Student: How does a small protein grip a surface where greasy side chains lie among lysines and glutamates? It has to cover the oily parts without burying charges that have no partner. That is the problem at this site on an NTP transferase domain-containing protein from Bacillaceae.

The target sequence is: MNIVIPMAGKGNRFKEKGIYTPKPLIDVAGKPMFYWALDSLKGQVPLEKMIFVCLKDDIEKYPLEEAIFTYSRKAKLMVIDSVTSGQAETVQLASPMMKVKEPLIIFNCDTYLRSSIGTTISKATSEMDGIISIFKSNDPGLSYVKLNQDKFVDQVVEKEVISSYATTGLYHFNSAKLFMNAIEEATLLNEKSKGEYFVGPLYNILIKKGYRFTVDYAKQCIPLGTPQQLNTFLNSVDS

The starting minibinder is: EIEKKIKKFKKKFKKKLKKFGGDDDEDFEIFDIVLFKLAKMNFRHVFRGDDDDEDDEYYNEIFEFVDELKKLL

Predicted starting complex, target first:
Amino acid sequence: MNIVIPMAGKGNRFKEKGIYTPKPLIDVAGKPMFYWALDSLKGQVPLEKMIFVCLKDDIEKYPLEEAIFTYSRKAKLMVIDSVTSGQAETVQLASPMMKVKEPLIIFNCDTYLRSSIGTTISKATSEMDGIISIFKSNDPGLSYVKLNQDKFVDQVVEKEVISSYATTGLYHFNSAKLFMNAIEEATLLNEKSKGEYFVGPLYNILIKKGYRFTVDYAKQCIPLGTPQQLNTFLNSVDS
Amino acid sequence: EIEKKIKKFKKKFKKKLKKFGGDDDEDFEIFDIVLFKLAKMNFRHVFRGDDDDEDDEYYNEIFEFVDELKKLL
């Protein structure tokens, strides 16, 4: 199984508030933010060979590399010198470190998640081509999923509330090859969402080709990736 | 000349992919676009596994190819 943690974003919302620490390293109740994200996967999928994609400046100016290998001794790290055209391109750049015929998990560095993803993967039938983790929300900043009558994914739309269910940012493909084919096609067609290549809309390309995706209903999804979201979480744990 | 060198390196890489279970020409083509993207970037990679020689050898061969491609571009 391939597990990719894209951590190559600029983190502008924290920088606008005078916080220059890279988002993955921002302290959240005594540990780095990205440790909360990785803890969401712990005990559900194998974490010993995770793939991280990071910016050069974050690695050189802060102890991010040390923090990565402290959590995952056998991690694979790719360091790039410039931001990409979105999370999906960041994951694409890590593909030489993947086993393309094996499943792929993509997860944010900025979300605490209580999911059943490990169980949902193990119970999946041969007709399933991947899983999207979802939760109830109306936040217009999230990616949204519409289901058909058979409870398969019908549509994924970035930053537009088309249903009661947003993605948690945890994406599963039954093979990395499916993801690679989808991002390659999106790039050739120049099909960006809000100026970026997000992972969610790639499922639409695959659905159009006849692939089928199911969902994992998360028990809890706590976004941490903005100052407001972080403060909301920190206030809740102080009670 | 550059095209001939690229074809030679692709042939060598395909042979090594077969060694690691990558027998399909489609599997090689999946990497082609990404390897050219990486060859035009400044990047580095880090592995800290001790004795997982087959995986490390496979990844080292891929990134050696990217380094050689970078010299040609």
């Amino acid at each position: 199984m391939n597990i990719v943690i894209p951590m190559a974003g600029k983190g502008n919302r924290f920088k606008e508030k005078g916080i220059y620490t890279p988002k993955p390293l921002i302290d959240v109740a005594g540990k780095p933010m990205f440790y909360w994200a990785l803890d969401s996967l712990k005990g559900q999928v194998p974490l010993e060979k995770m793939i991280f994609v990071c910016l050069k400046d974050d690695i050189e100016k802060y102890p991010l590399e040390e923090a990565i290998f402290t959590y995952s001794r056998k991690a694979k790290l790719m360091v790039i010198d410039s931001v990409t055209s979105g999370q999906a391109e960041t994951v694409q750049l890590a593909s030489p470190m993947m086993k393309v015929k094996e499943p792929l998990i993509i997860f944010n560095c900025d979300t605490y998640l209580r999911s059943s993803i490990g169980t949902t993967i193990s119970k999946a039938t041969s007709e399933m081509d991947g899983i999207i983790s979802i939760f109830k929300s109306n936040d217009p900043g999230l990616s949204y999923v519409k289901l058909n009558q058979d409870k398969f994914v019908d549509q994924v739309v970035e930053k537009e509330v088309i249903s009661s269910y947003a993605t948690t940012g945890l994406y599963h493909f039954n093979s990395a090859k499916l993801f690679m084919n989808a991002i390659e096609e999106a790039t050739l067609l120049n099909e960006k969402s809000k100026g970026e290549y997000f992972v969610g809309p790639l499922y639409n390309i695959l659905i159009k080709k006849g692939y089928r995706f199911t969902v994992d209903y998360a028990k809890q999804c706590i976004p941490l990736g903005t100052p407001q979201q972080l403060n909301t979480f920190l206030n809740s744990v102080d009670s | 000349e550059i095209e001939k060198k690229i074809k030679k390196f692709k042939k060598k890489f395909k042979k090594k992919l077969k060694k690691f279970g990558g027998d399909d020409d489609e599997d090689f083509e999946i990497f082609d676009i990404v390897l050219f993207k990486l060859a035009k970037m400044n990047f580095r990679h880090v592995f800290r596994g001790d004795d997982d020689d087959e995986d490390d050898e496979y990844y080292n061969e891929i990134f050696e190819f990217v380094d050689e491609l970078k010299k040609l571009l």

Tutor: Every structure and outcome here is a computer prediction, with no binding measurements behind it. The binder lays its second and third helices against the target and pairs a strand with one of the target's. Each round is compared with the reference, the best design so far.

Student: Which direction does predicted binding move with histidine 45 to arginine?

Tutor: Nowhere; it is predicted to stay flat, so the reference stands. His45, on the binder's strand, only grazes the target's Leu77 and Met97, and arginine grazes just Leu77. There seems to be little to lose here.

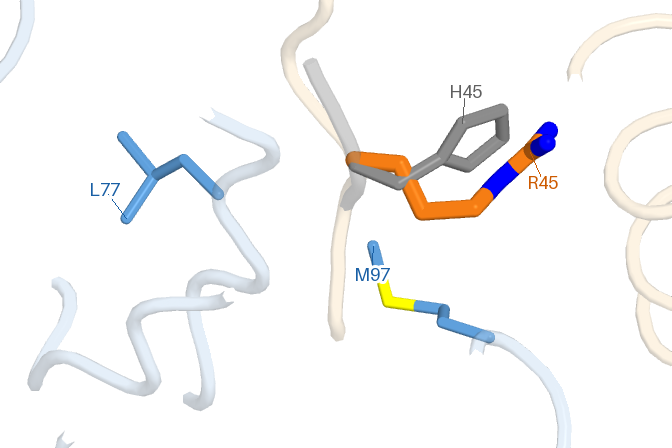
Histidine 45 to arginine beside Leu77 and Met97, with the old side chain gray, the new one orange and target residues blue. Throughout, dashed lines are the polar contacts of just the one model drawn; a bond that most other predictions lack is treated as absent in the text.

Student: Compare leucine 38 to alanine plus valine 46 to threonine with the reference. Which is predicted to bind more tightly?

Tutor: The reference is predicted to, by far; the variant has no reliable docked position. Leu38, in the binder's second helix, rests on the target's Met78, Leu93 and Pro96. Val46, on the strand, touches target Phe69 and forms a backbone hydrogen bond with Leu77. Alanine shortens one greasy contact and threonine makes the other polar, so either could be responsible.

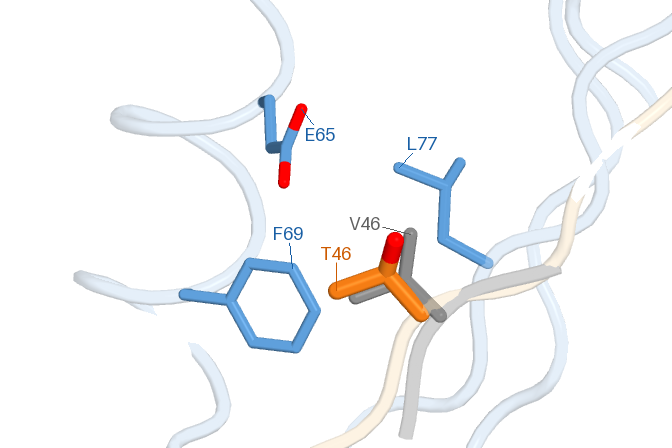
Valine 46 to threonine, with the target's Glu65, Phe69 and Leu77.

Student: Arginine 48 to methionine with phenylalanine 63 to leucine would impair recognition. True?

Tutor: Not true; predicted recognition stays steady, and neither is kept. In the binder's loop, Met48 still touches target Phe69 but gives up arginine's salt bridge with Glu65. In the third helix, Leu63 loses phenylalanine's contacts with target Met78, Pro96 and Met97. New strand contacts with Met78 may compensate.

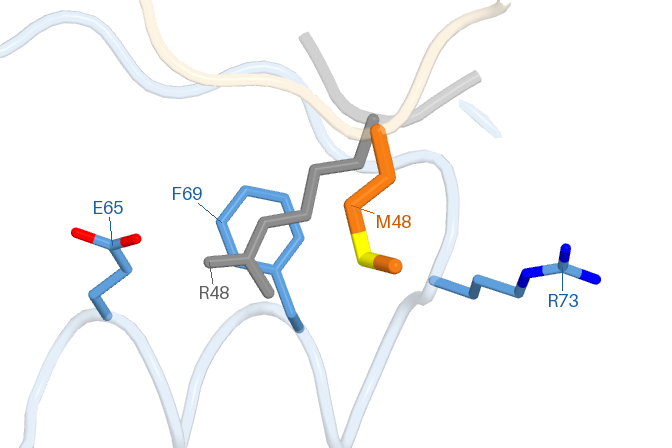
Arginine 48 to methionine, with the target's Glu65, Phe69 and Arg73.

Student: Where does tyrosine 59 to serine take modelled binding?

Tutor: Upward in the prediction, making this the new reference. Tyr59, in the binder's third helix, lies against the target's Lys76, Pro96 and Met97, hydrogen bonding to Lys76 and the Met97 backbone. Serine trades all that for a hydrogen bond to the Pro96 backbone. Lost contacts hardly explain a gain, but perhaps the smaller side chain lets the binder settle better.

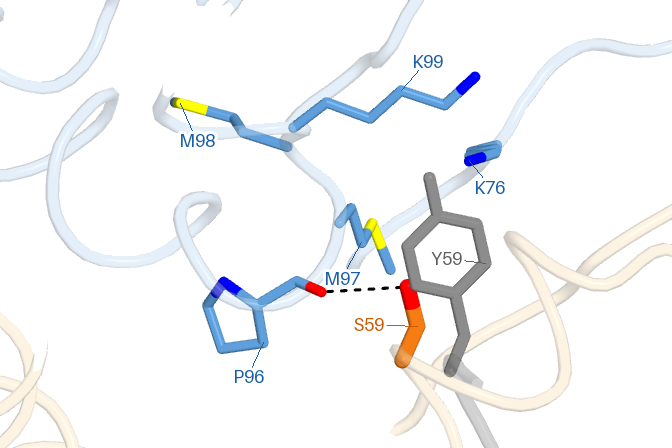
Tyrosine 59 to serine, with the target's Lys76, Pro96, Met97, Met98 and Lys99.

Student: Which is expected to bind more tightly, the reference or a variant with glutamate 26 to glutamine, phenylalanine 31 to histidine and phenylalanine 63 to arginine?

Tutor: Neither; they look equivalent in the model, so the reference stays. In the binder's second helix, Gln26 loses the salt bridge to target Lys177, while residue 31 leaves Ser95 and Val100 for Met180 and a hydrogen bond with Glu184. Arg63 lets go of target Pro96 and Met97. Gains and losses may cancel.

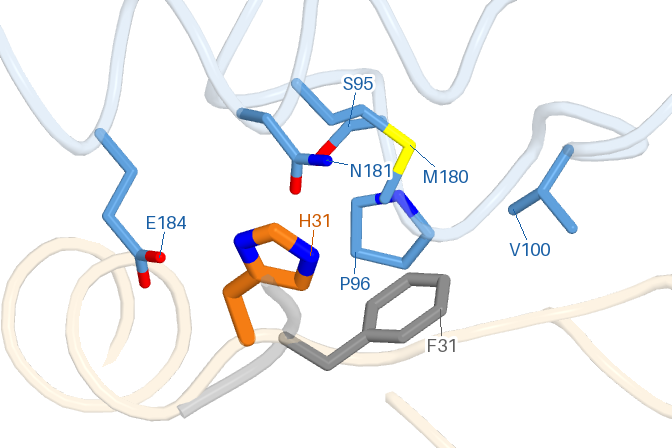
Phenylalanine 31 to histidine, with the target's Ser95, Pro96, Val100, Met180, Asn181 and Glu184.

Student: Aspartate 27 to valine with glutamate 64 to lysine would impair recognition. True?

Tutor: Not true; recognition is predicted to improve, and both enter the reference. Asp27, in the binder's second helix, forms a salt bridge with target Lys177. Valine instead nestles against target Val100 and Lys101, whose long stem is itself greasy. Binder residue 64, in the third helix, has no lasting contact either way. Valine is the likelier cause, though both changes also make the binder less negative.

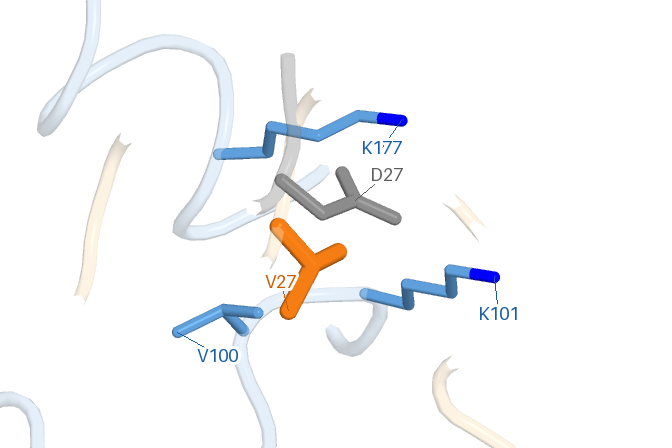
Aspartate 27 to valine, with the target's Val100, Lys101 and Lys177.

Student: Which way does computed binding go with histidine 45 to valine and arginine 48 to tyrosine?

Tutor: Predicted binding stays level, and both are dropped. Binder residue 45 swaps target Met97 for Met78. Tyr48 keeps the contact with target Phe69 but loses the Glu65 salt bridge. As with methionine there, that bridge appears dispensable.

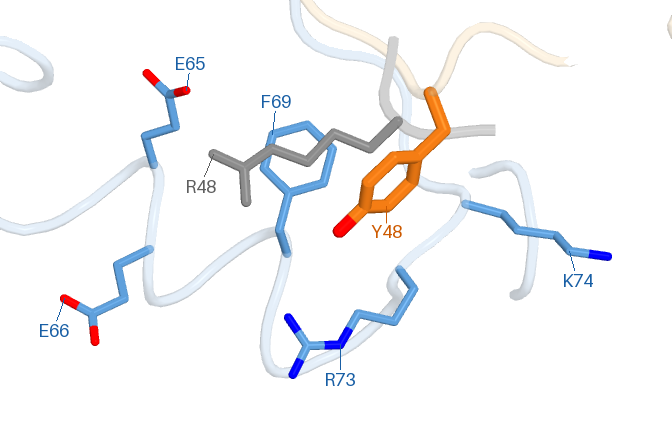
Arginine 48 to tyrosine, with the target's Glu65, Glu66, Phe69, Arg73 and Lys74.

Student: Set asparagine 42 to phenylalanine plus tyrosine 58 to leucine against the reference. Which is predicted to hold tighter?

Tutor: The reference, by a wide predicted margin; the model cannot place the variant with confidence. Asn42, in the loop before the binder's strand, hydrogen bonds with target Asp81, including backbone to backbone. Phenylalanine's ring cannot offer a hydrogen bond and may distort that turn. Tyr58, in the third helix, only brushes target Pro96, Met98 and Lys99, but could support the binder's own fold.

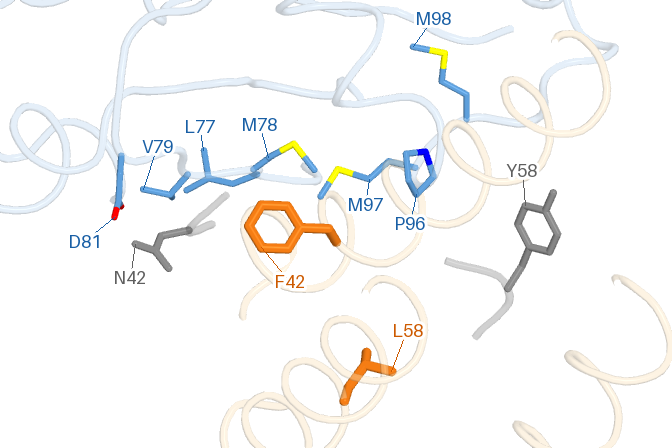
Asparagine 42 to phenylalanine and tyrosine 58 to leucine, laid onto the earlier pose, with the target's Leu77 to Val79, Asp81 and Pro96 to Met98.

Student: Phenylalanine 20 to tyrosine with isoleucine 33 to lysine would impair recognition. True?

Tutor: Not true; the prediction holds steady, as does the reference. Binder residue 20, in the first helix, makes no lasting contact with either ring. In the second helix, Lys33 leans on target Glu184 just as isoleucine does, with no salt bridge despite the opposite charges.

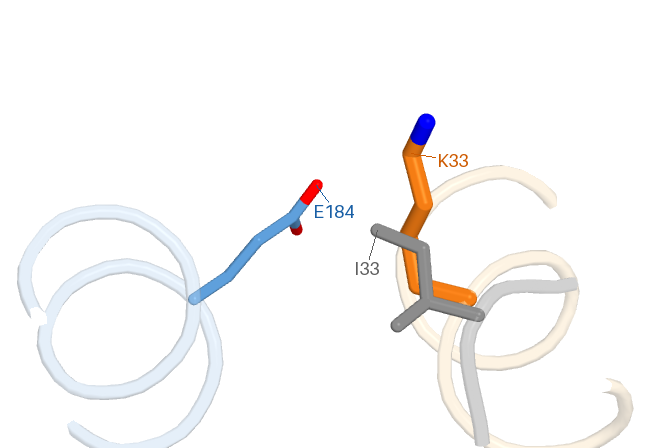
Isoleucine 33 to lysine, with the target's Glu184.

Student: And which direction with phenylalanine 20 to tyrosine alone?

Tutor: Flat in the model, so it is left out. The added hydroxyl finds no target partner. This suggests that the binder's Lys33 is also roughly neutral in the previous round.

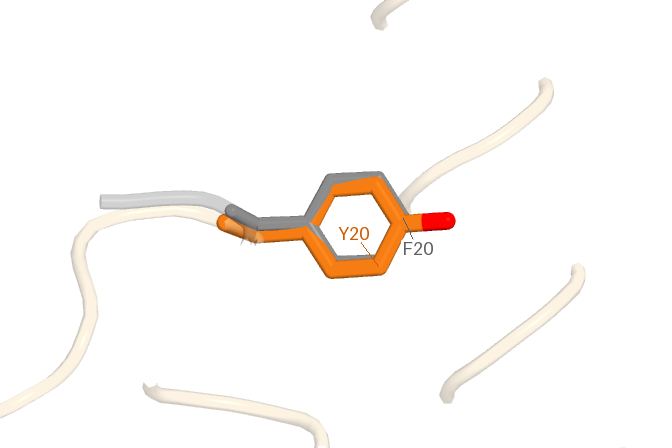
Phenylalanine 20 to tyrosine, with no target residue close enough to draw.

Student: Which has the higher predicted affinity, the reference or glutamate 1 to aspartate plus glutamate 3 to lysine?

Tutor: Neither is predicted to lead, so the reference remains. Both positions lie at the start of the binder chain and stay clear of the target, which probably explains why even a charge reversal goes unnoticed.

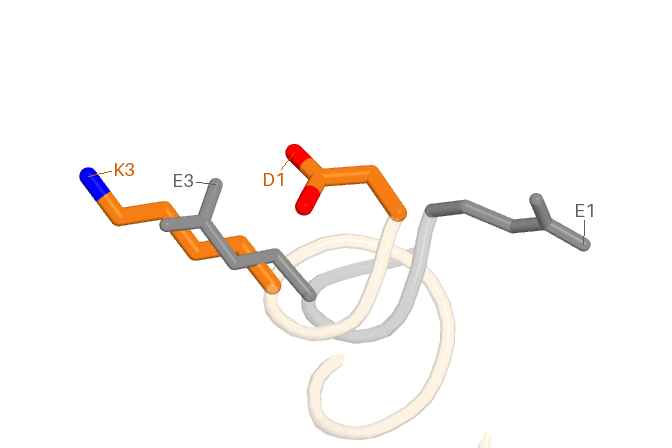
Glutamate 1 to aspartate and glutamate 3 to lysine, with no target residue close enough to draw.

Student: Isoleucine 30 to valine, isoleucine 33 to lysine and histidine 45 to methionine would impair recognition. True?

Tutor: True; predicted recognition falls sharply, and the variant is discarded. In the binder's second helix, Val30 keeps target Met180 but trades Lys177 for Val100, while Lys33 forms a salt bridge with Glu184. Met45 adds target Met78 to its Met97 contact, and Ser59 loses its bond to the Pro96 backbone. Since positions 33 and 45 tolerate earlier changes, shortening Ile30 is the main suspect, though it is never tested alone.

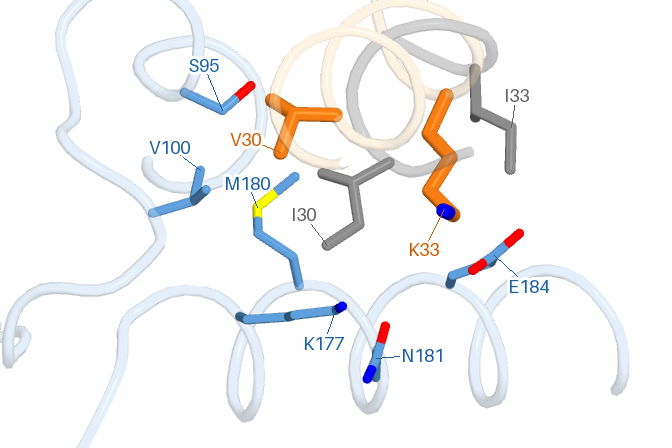
Isoleucine 30 to valine and isoleucine 33 to lysine, with the target's Ser95, Val100, Lys177, Met180, Asn181 and Glu184.

Student: How does modelled binding move with glycine 21 to alanine, isoleucine 33 to lysine and valine 34 to isoleucine?

Tutor: Upward, by prediction, and all three join the reference. In the binder's first helix, Ala21 makes a backbone hydrogen bond to target Lys101 where glycine has none, and nearby Asp24 gains a salt bridge to that lysine. Alanine favors helices and may steady this corner. In the second helix, Lys33 pairs with target Glu184, and Ile34 keeps valine's contact with Gln92 but loses Pro96. The credit belongs to the combination.

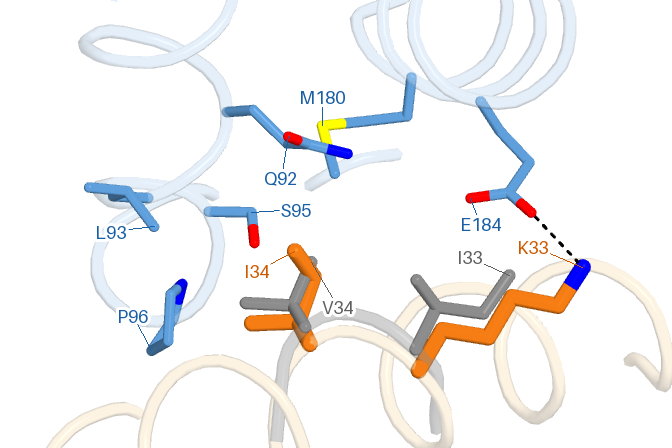
Valine 34 to isoleucine and isoleucine 33 to lysine, with the target's Gln92, Leu93, Ser95, Pro96, Met180 and Glu184.

Student: Is the reference predicted to bind more tightly, or a variant with glutamate 26 to arginine, phenylalanine 31 to tryptophan and histidine 45 to tyrosine?

Tutor: The reference is predicted to, and it stays. The binder's Glu26 has a salt bridge to target Lys177 and a hydrogen bond to Asn181; arginine loses both and may be repelled by the lysine. Trp31 moves from target Ser95 and Val100 to Pro96, and Tyr45 settles against Lys76 and Met97. The binder's Ala21 and Asp24 also release Lys101. Charge and bulk could both contribute.

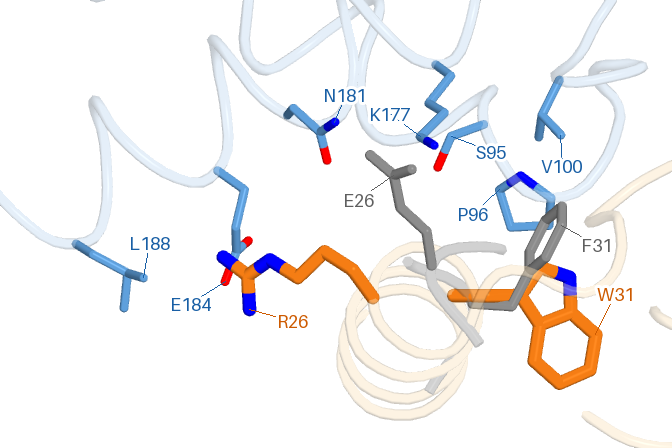
Phenylalanine 31 to tryptophan and glutamate 26 to arginine, with the target's Ser95, Pro96, Val100, Lys177, Asn181, Glu184 and Leu188.

Student: Asparagine 42 to histidine with aspartate 55 to glutamate would impair recognition. True?

Tutor: True, and severely in the prediction: no dependable complex emerges, so neither is kept. The binder's Asn42 sits against target Asp81, and Asp55, in the third helix, forms salt bridges with target Lys49 and Lys99. Glutamate keeps the charge but may reach too far. Both variants with a ring at position 42 lose their placement, which casts suspicion there, although each carries another change.

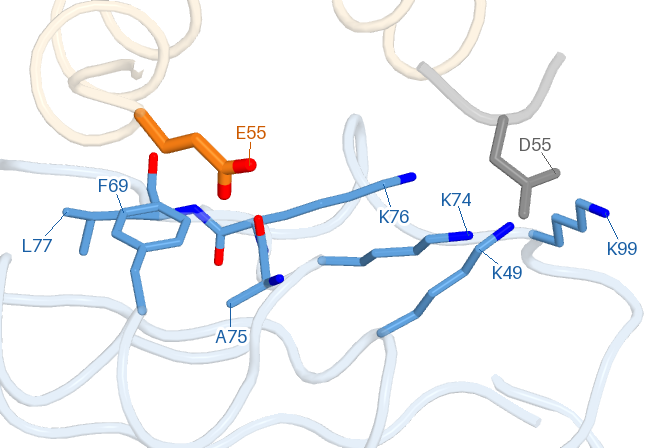
Aspartate 55 to glutamate, laid onto the earlier pose, with the target's Lys49, Phe69, Lys74 to Leu77 and Lys99.

Student: Which direction is binding expected to move with phenylalanine 47 to tryptophan?

Tutor: Predicted binding stays flat, and the reference is unchanged. Either ring on the binder's strand rests against target Lys76 and Met97, so there seems to be room for extra bulk but no reward.

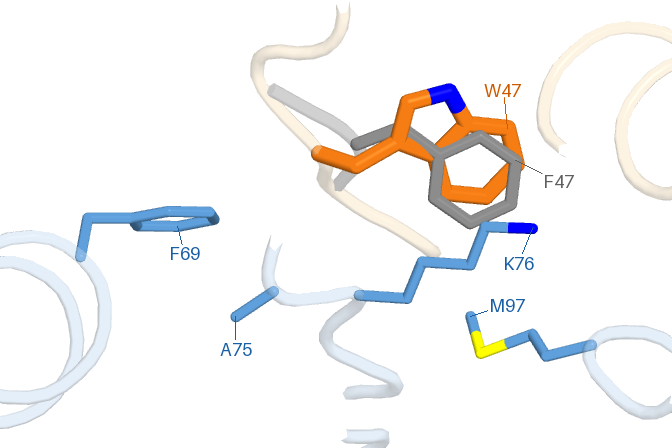
Phenylalanine 47 to tryptophan, with the target's Phe69, Ala75, Lys76 and Met97.

Student: Which design comes out best overall?

Tutor: The reference from round 13, carrying Ala21, Val27, Lys33, Ile34, Ser59 and Lys64. It is predicted to bind far better than the start, with a confidently modelled interface.

Its sequence is: EIEKKIKKFKKKFKKKLKKFAGDDDEVFEIFDKILFKLAKMNFRHVFRGDDDDEDDEYSNEIFKFVDELKKLL

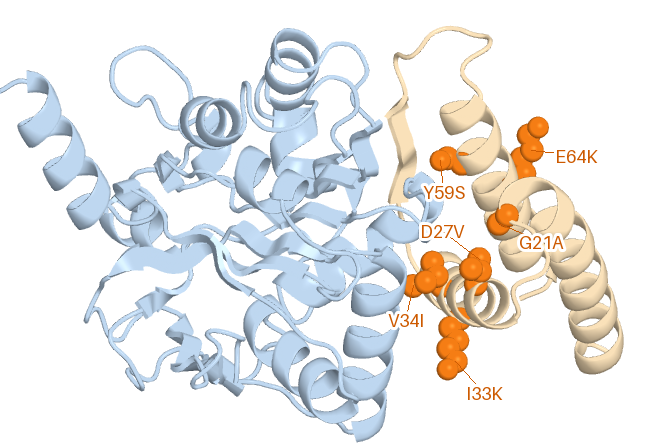
The whole final complex, with the target pale blue, the binder pale orange and side chains that differ from the start as orange spheres.

Student: So what does this target want from a binder?

Tutor: The predictions favor a greasy center: binder Leu38 on target Met78, Leu93 and Pro96, Val46 on Phe69 and Leu77, and Ile30 on Lys177 and Met180. They favor a strand paired with the target's backbone at Leu77 and Val79, preceded by Asn42 against Asp81. The clearest single lesson is small, polar serine at binder position 59 beside target Pro96; a compact hydrophobe at 27, against Val100 and Lys101, also looks helpful.

Around the rim, the best model matches charges: binder Asp24, Glu26 and Asp55 face target lysines, while Lys33 and Lys37 face glutamates. Binder positions 20, 47, 48 and 63 appear tolerant. Avoid shrinking Leu38 or Ile30, making Val46 polar, placing a ring at 42 or putting a positive charge at 26, remembering that each of these warnings comes from changes made in combination.